# Fitting a helical minibinder to a basic patch on methyltransferase G

A surface rich in arginine and lysine poses a double problem for a binder. The tips of these side chains are positively charged and call for acidic or polar partners, while their hydrocarbon stems favor nonpolar company. The site on ribosomal RNA small subunit methyltransferase G, from an Acidobacteriota bacterium, mixed such residues with threonines, a valine and a tryptophan.

The target sequence: MLAMSAKDTILRLERLAAQSGLQLNGEQAENLRAYLALLARWNSTVNLTSSVDTDSLLKRLIIEPLIAAKVIPGGELSLLDIGSGNGSPAIPIKLFRPNLHLTMVESKTRKSAFLREALRTLDLQDSTVETARWEDLLLRNDLLESMAFVSVRAVSVDSASLNRLQSFLQYEGKMLLFESSGKTKESRSLSPPLVLMETVQLVESLGSRLVVLQKEKVSR

The starting binder, 64 residues long: MKIDLTKEQKILIYESKDVLDKLFDELDEKLKPGSKEFEKFIAFVDFYYAQYPEVKEEIEEEKQ

Predicted starting complex, target first:
């Protein structure tokens, strides 16, 4: 895989973003380029991404998170990202929404080392990495019912996992599920307090979508 | 955090990568999250990877 120049990377990001109706300013494009450069450097030493063509990789790593970030209003809201891996979708979302208070959860120490280095190199404020399994974080009272957003990128998330993960959400908080359209949600049933709010098409060529669930306020 | 390294230390860091990765993967499964041992382990992994990517680039440029 040949290294691309910084200028070529920025031009490609701007082209792909425009194809998805996104307009990147110069600072956003440079920050995303810096993230990709760091990821490429580390990928030869920690298995952070699979080998794919450059456009598909950028669409999955960058464009999908940026489209999803439109669901998140600006402001000092909290985001808990589950199974953060190489930092996508969390880091691109944070770069687009810099005032978020980000917590990334990653159980593998080598991947969490990358995430901490990304936070330092990109100078991302109000962001932390929890080197843990998310199930163990359910024992942390300070994390329960405290998050405005919880994001998950996985092949599938079953109903039992959703019921446990919603414990992190505050009332009216939202769960952001990054899914492939080839995996139907028809086998998944939602239980209170989660309700389906919307489904957002991410990148049509990748068959990807964002499922937005909301934690309903308890009625009295 | 980066420290000043001798050429011999850089070579050692570069050559130890595969062995240390194997050890890190095994300790990921063996150590209890939240324990003192796990916190020391995390700190060492972070320290090693703060050095390695730049060391790798430097050594491989010298081979060209």
């Amino acid at each position: 895989m040949l290294a691309m120049s910084a200028k070529d990377t920025i031009l490609r990001l701007e082209r792909l973003a425009a194809q998805s109706g996104l307009q990147l300013n110069g600072e956003q494009a440079e920050n995303l380029r810096a993230y990709l450069a760091l990821l490429a450097r580390w990928n030869s030493t920690v298995n952070l991404t699979s080998s794919v063509d450059t456009d598909s990789l950028l669409k999955r790593l960058i464009i999908e998170p940026l489209i999803a970030a439109k669901v998140i209003p600006g402001g000092e809201l909290s985001l808990l990202d589950i199974g953060s891996g190489n930092g996508s979708p969390a880091i691109p979302i944070k770069l687009f929404r810099p005032n978020l208070h980000l917590t990334m959860v990653e159980s593998k120490t080598r991947k969490s080392a990358f995430l901490r280095e990304a936070l330092r190199t990109l100078d991302l404020q109000d962001s932390t990495v929890e080197t843990a399994r998310w199930e163990d974080l359910l024992l942390r009272n300070d994390l329960l019912e405290s998050m405005a957003f919880v994001s998950v990128r996985a092949v599938s998330v079953d109903s039992a996992s959703l019921n446990r993960l919603q414990s992190f959400l505050q009332y009216e908080g939202k769960m952001l599920l990054f899914e492939s359209s080839g995996k139907t949600k028809e086998s998944r049933s939602l239980s209170p307090p989660l309700v389906l709010m919307e489904t957002v098409q991410l990148v049509e060529s990748l068959g990807s979508r964002l499922v937005v669930l909301q934690k309903e306020k308890v009625s009295r | 955090m980066k420290i000043d390294l001798t050429k011999e230390q850089k070579i050692l860091i570069y050559e130890s990568k595969d062995v240390l990765d194997k050890l890190f993967d095994e300790l990921d499964e063996k150590l209890k999250p939240g324990s003192k041992e796990f916190e020391k382990f995390i700190a060492f992994v972070d320290f090693y990877y703060a050095q390695y990517p730049e060391v790798k680039e430097e050594i491989e440029e010298e081979k060209q």

All structures and outcomes described here came from computational prediction, and none from an experiment.

The starting binder met the target with two helices. On the first, Asp21 and Asp25 formed salt bridges with the target's Arg110, and Asp28 hydrogen-bonded to the target's Thr109. The second ran from the target's Thr131 to its Arg41 and Trp42. A script chose substitutions, and each new design was built on and compared with the best so far, called the reference.

## Around the target's Arg110 and Trp42

The first design put tryptophan in place of Asp25 and arginine in place of both Pro33 and Pro53. It was predicted to bind far worse than the start. Besides the Asp25 salt bridge, the reference had Pro53 resting against the target's Arg41 and Trp42, and Pro33, in the binder's loop, grazing the target's Asp136. The variant had no reliable bound arrangement. Removing an acid and adding positive charges plausibly suited this basic surface poorly.

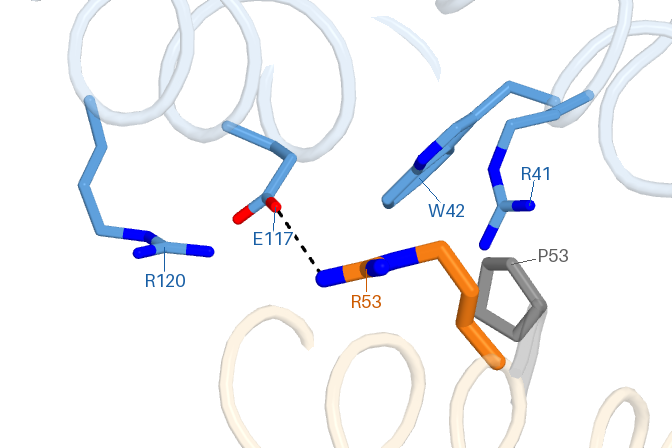
Arginine (orange) in place of the binder's Pro53 (gray), with the target's Arg41, Trp42, Glu117 and Arg120 in blue. Here and below, any dashes link polar atoms that lie close in one sampled model; the description keeps to bonds found in a majority of the models.

Tyrosine in place of Asp21, asparagine in place of Phe41 and threonine in place of Tyr49 gave a design predicted to bind better. Tyr21 gave up a salt bridge but still lay against the target's Arg110, and it hydrogen-bonded to the target's Thr45. The smaller Asn41 only brushed the target's Thr109, while Thr49 kept the target's Trp42 but lost its Val46 and Arg110. The binder's Lys17 lost both its hold on Thr45 and its closeness to the like-charged Arg110. The new hydrogen bond and reduced repulsion may have outweighed the losses, though no substitution could be credited alone. This became the reference.

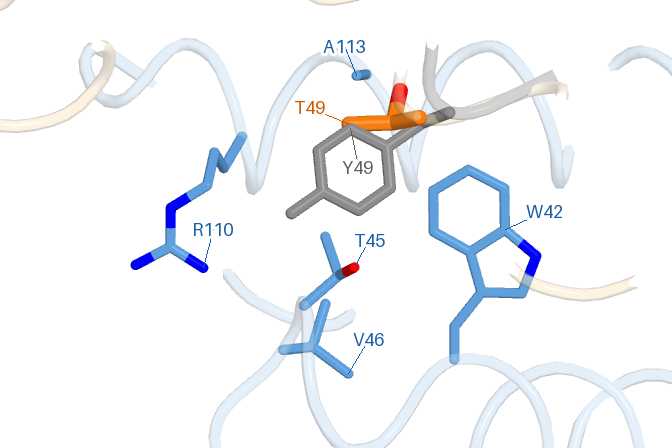
Threonine in place of the binder's Tyr49, near the target's Trp42, Val46 and Arg110.

With glutamine in place of Asp25, phenylalanine in place of Tyr52 and arginine in place of Glu54, the binder was predicted to bind far worse. Tyr52 and Glu54 had made only glancing contact with the target's Ser44 and Arg41, respectively, whereas Asp25 had paired with its Arg110. No dependable complex emerged, but the shift toward positive charge was again a reasonable suspect.

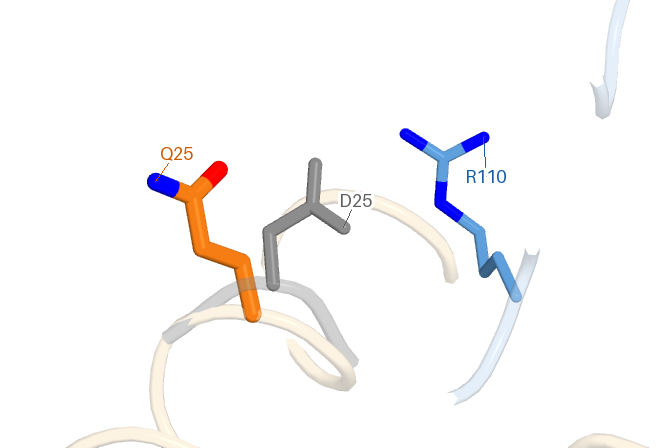
Glutamine in place of the binder's Asp25, overlaid on the reference pose beside the target's Arg110.

## The binder's loop and flanking helices

Threonine in place of Pro33, on its own, was predicted to bind far worse, and the binder could not be placed with confidence. Proline's faint contact with the target's Asp136 did not explain so large a drop. Proline restricts the backbone, so it may have helped shape the loop in this particular sequence.

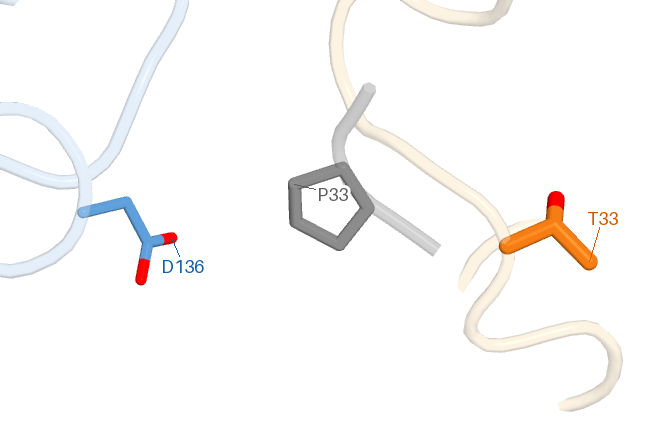
Threonine in place of the binder's Pro33, overlaid on the reference pose near the target's Asp136.

A design with valine in place of Pro53 was also predicted to bind far worse. Proline had touched the target's Arg41 and Trp42, and valine kept only Trp42. The binder's Tyr52 gained contact with the target's Thr45, but its Phe24 left the target's Arg110 and its Glu29 lost a salt bridge to the target's Lys108. These distant changes suggested that, in this background, the whole binder sat differently.

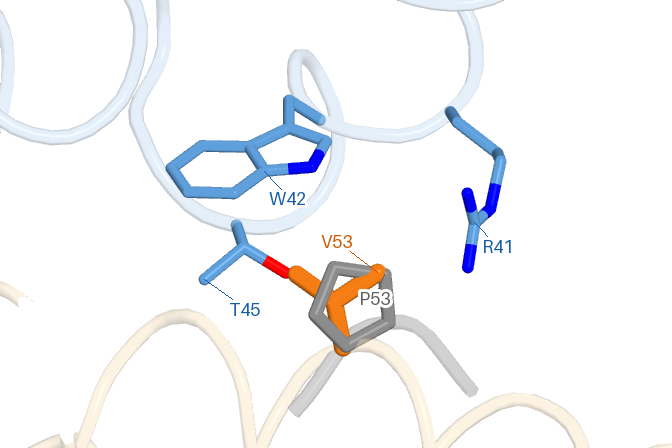
Valine in place of the binder's Pro53, with the target's Arg41, Trp42 and Thr45.

Next came glutamate in place of Asp25, which was predicted to bind far worse. Glutamate kept the charge that had paired with the target's Arg110 and added just one methylene group, yet no trustworthy pose resulted. Charge alone was apparently insufficient here, and aspartate's shorter reach probably mattered too.

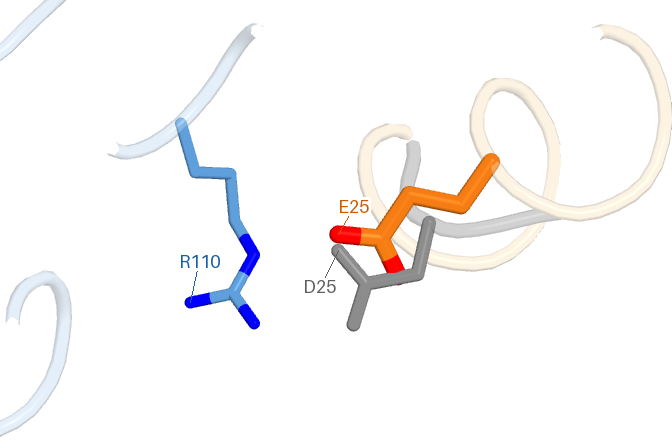
Glutamate in place of the binder's Asp25, overlaid on the reference pose next to the target's Arg110.

With histidine in place of Asn41, the design was predicted to bind better. Both side chains merely skimmed the target's Thr109, and the binder's Glu57 lost its packing against the target's Arg41 while keeping the salt bridge. The contacts did not account for the gain. His41 was carried forward in the new reference.

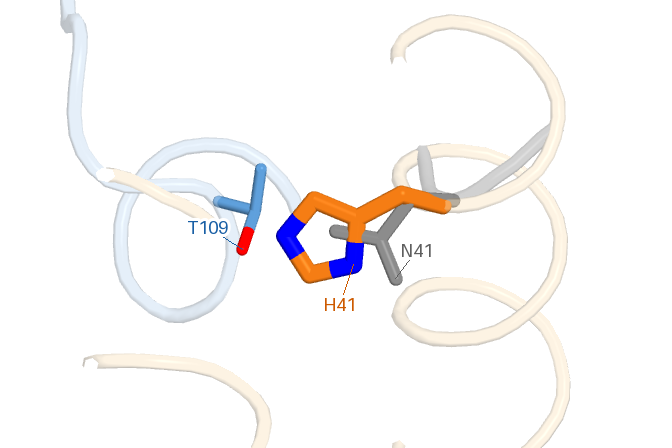
Histidine in place of the binder's Asn41, beside the target's Thr109.

## The target's threonines

One design combined serine in place of Lys17, leucine in place of Asp28, tyrosine in place of Ile42 and aspartate in place of Pro53. It was predicted to bind far worse and yielded no convincing complex. Lys17 had hardly reached the target, but Asp28 had hydrogen-bonded to both the backbone and side chain of the target's Thr109, which a leucine side chain cannot do. Ile42 had leaned on the target's Thr131, and Pro53 on its Arg41 and Trp42. Losing the hydrogen bonds was one likely cost among several.

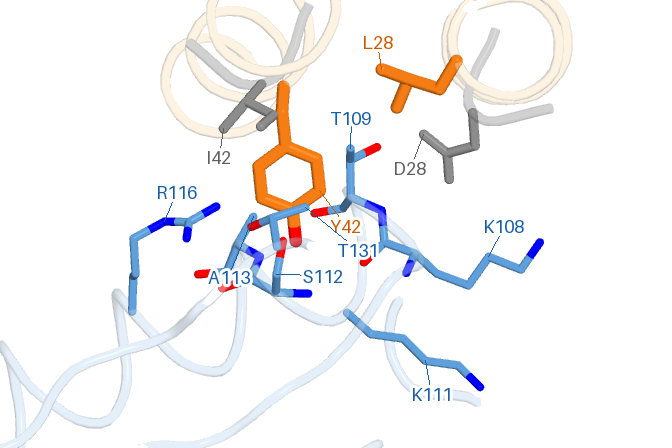
Tyrosine in place of the binder's Ile42 and leucine in place of its Asp28, overlaid on the reference pose near the target's Lys108, Thr109 and Thr131.

Leucine in place of Lys17, tryptophan in place of Tyr21 and glutamine in place of Glu29 produced a design predicted to bind worse. Leu17 gained contact with the target's Thr45. Trp21 lay against the target's Thr45 and Arg110 as tyrosine had, but its hydrogen bond went to the threonine's backbone instead of its side chain. Gln29 lost glutamate's marginal contact with the target's Lys108. The extra nonpolar bulk may not have repaid the altered bond or the lost negative charge.

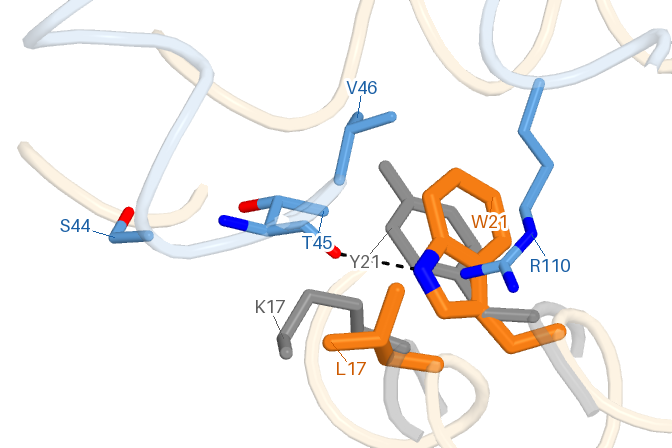
Tryptophan in place of the binder's Tyr21 and leucine in place of its Lys17, with the target's Ser44, Thr45, Val46 and Arg110.

Another design carried glutamate in place of Gln9, asparagine in place of Tyr21, alanine in place of Phe38 and phenylalanine in place of Thr49, and was predicted to bind far worse. Position 9 stayed off the interface. Asn21 still touched the target's Arg110 and bonded to the backbone of its Thr45, while Phe49 spread across the target's Trp42, Thr45, Val46 and Arg110. Ala38, however, lost the contacts phenylalanine had made with the target's Thr109 and Thr131. Removing the rings at 21 and 38 perhaps cost more than a ring at 49 could return.

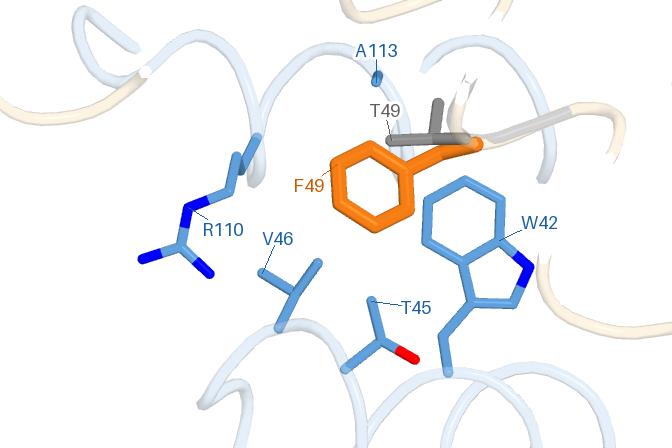
Phenylalanine in place of the binder's Thr49, among the target's Trp42, Thr45, Val46 and Arg110.

## The target helix from Thr109 to Arg116, and its surroundings

Given tyrosine in place of Asp25, leucine in place of Val45 and aspartate in place of Pro53, the binder was predicted to bind far worse. Its Val45 had fitted against the target's Thr109 and Arg110, where leucine might have been crowded. The design also removed the acid paired with Arg110 and put a charge where proline had met the target's Trp42. With the pose uncertain, these remained possible explanations only.

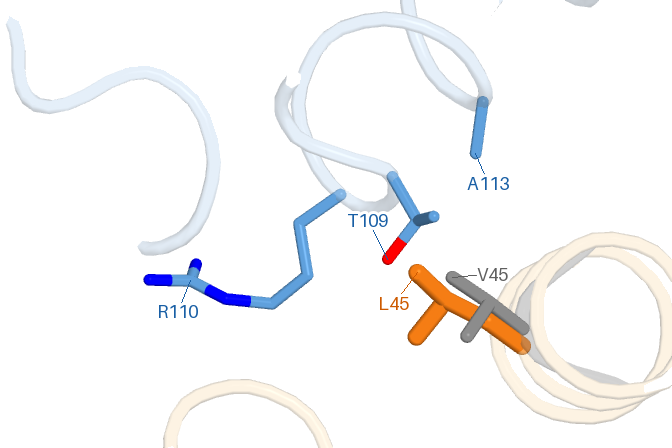
Leucine in place of the binder's Val45, overlaid on the reference pose by the target's Thr109, Arg110 and Ala113.

Histidine in place of Phe24, asparagine in place of His41, leucine in place of Asp46 and glutamine in place of Glu57 were together predicted to bind far worse. No clear binding mode remained. Asp46 and Glu57 had formed salt bridges with the target's Arg116 and Arg41, respectively, which neutral replacements could not preserve. The design also undid the earlier gain at binder position 41 and made the ring beside the target's Arg110 more polar, so several losses may have added up.

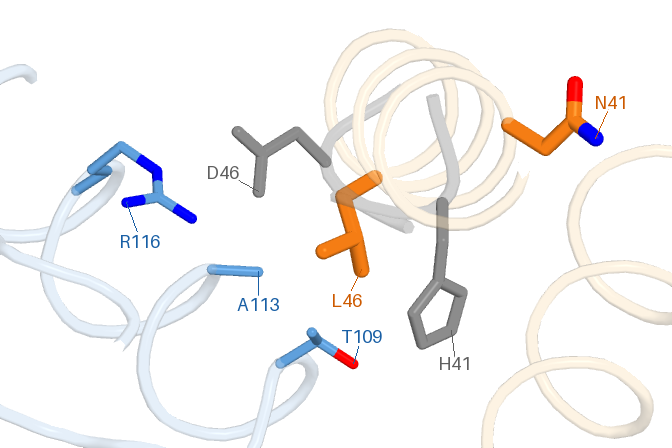
Leucine in place of the binder's Asp46 and asparagine in place of its His41, overlaid on the reference pose with the target's Thr109, Ala113 and Arg116.

A design with tryptophan in place of both Tyr21 and Asp25, arginine in place of Asp46 and glutamine in place of Pro53 was predicted to bind far worse. It too lacked a credible pose. The acids that had paired with the target's Arg110 and Arg116 were gone, and Arg46 would probably have faced a like charge, although the effects could not be separated.

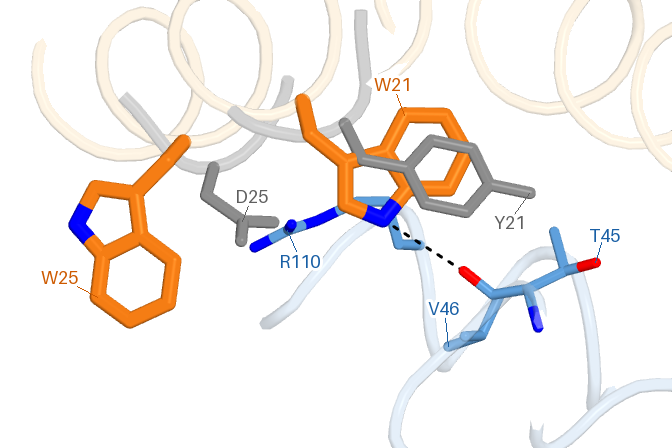
Tryptophan in place of the binder's Tyr21 and Asp25, with the target's Thr45, Val46 and Arg110.

When the only change was asparagine in place of Phe24, the design was predicted to bind far worse, with no well-defined placement. The phenyl ring had rested against the target's Arg110. A small polar amide may have failed to replace that surface, or to support the binder's own helical packing.

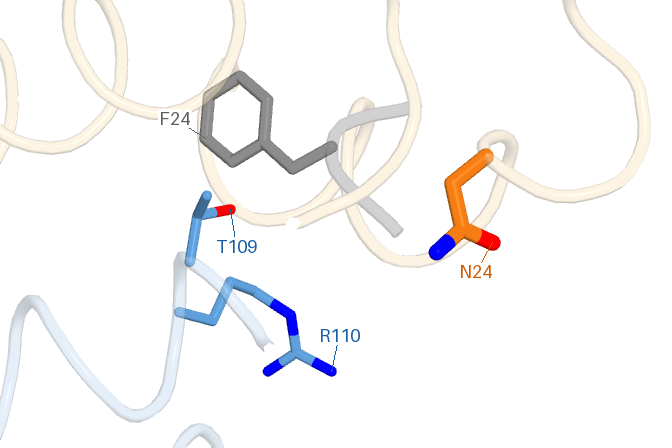
Asparagine in place of the binder's Phe24, overlaid on the reference pose near the target's Thr109 and Arg110.

Threonine in place of Pro33, histidine in place of Phe38, tyrosine in place of Thr49 and valine in place of Pro53 made a design that was predicted to bind better. Thr33 hydrogen-bonded to the target's Asp136, which proline had only grazed. His38 kept the target's Thr131 but lost its Thr109. The restored Tyr49 reached beyond the target's Trp42 to its Thr45, Val46 and Arg110, and Val53 this time touched both its Arg41 and Trp42.

Elsewhere on the binder, Lys17 regained its bond to the target's Thr45 backbone, Tyr21 shifted from that threonine to the target's Val46, and Glu57 settled against the target's Arg41 again. The binder's Phe24 and Val45 lost contact with Arg110. Since Thr33 and Val53 had each done badly alone in an earlier reference, their effects seemed to depend on the surrounding sequence. All four substitutions were kept.

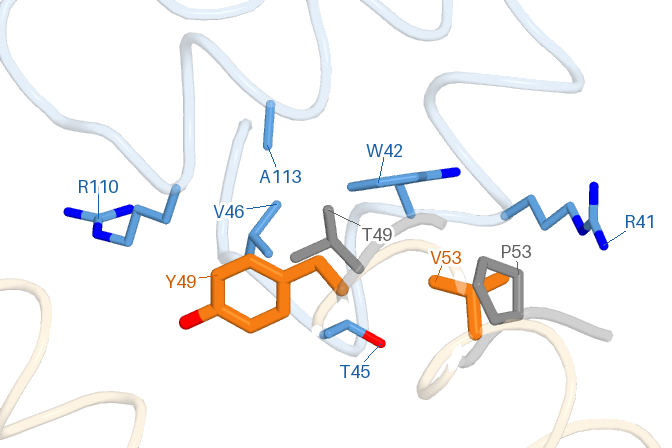
Tyrosine in place of the binder's Thr49 and valine in place of its Pro53, with the target's Arg41, Trp42, Thr45, Val46 and Arg110.

## The whole interface

That last design was the best overall, with this sequence: MKIDLTKEQKILIYESKDVLYKLFDELDEKLKTGSKEHEKHIAFVDFYYAQYVEVKEEIEEEKQ

It was predicted to bind far better than the start, with a confidently modelled interface. It differed from the start by Tyr21, Thr33, His38, His41 and Val53.

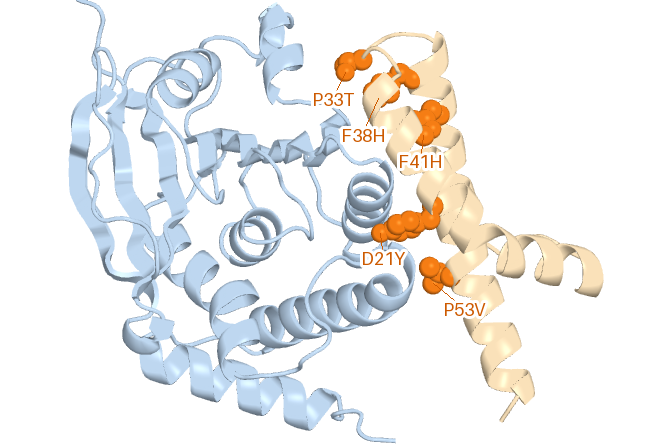
The final complex, with the target pale blue, the binder pale orange and the side chains that differ from the start as orange spheres.

The predictions favored a binder that met this target's positive charges with acids. The clearest case was Asp25 opposite the target's Arg110, where even glutamate fared badly. In the final model, the binder's Glu29 paired with the target's Lys108, Asp46 with its Arg116, and Glu54 and Glu57 with its Arg41, while Asp28 hydrogen-bonded to its Thr109. None of these other acids was tested alone.

Between the charges, the predictions favored tyrosines at binder positions 21 and 49, over the target's Val46 and Arg110, and phenylalanine at 24, possibly for structural support. The binder's nonpolar Ile42 and Val45 and a ring at 38 covered the target's Thr109 and Thr131, and histidine was preferred to asparagine at binder position 41. Threonine at 33 and valine at 53 were favored only in combination, alongside His38, His41 and Tyr49.

The predictions argued against replacing Asp25 or putting a small polar residue at 24. Less directly, they disfavored neutralizing interface acids, adding arginines to the binder, and stripping the rings from positions 21 and 38.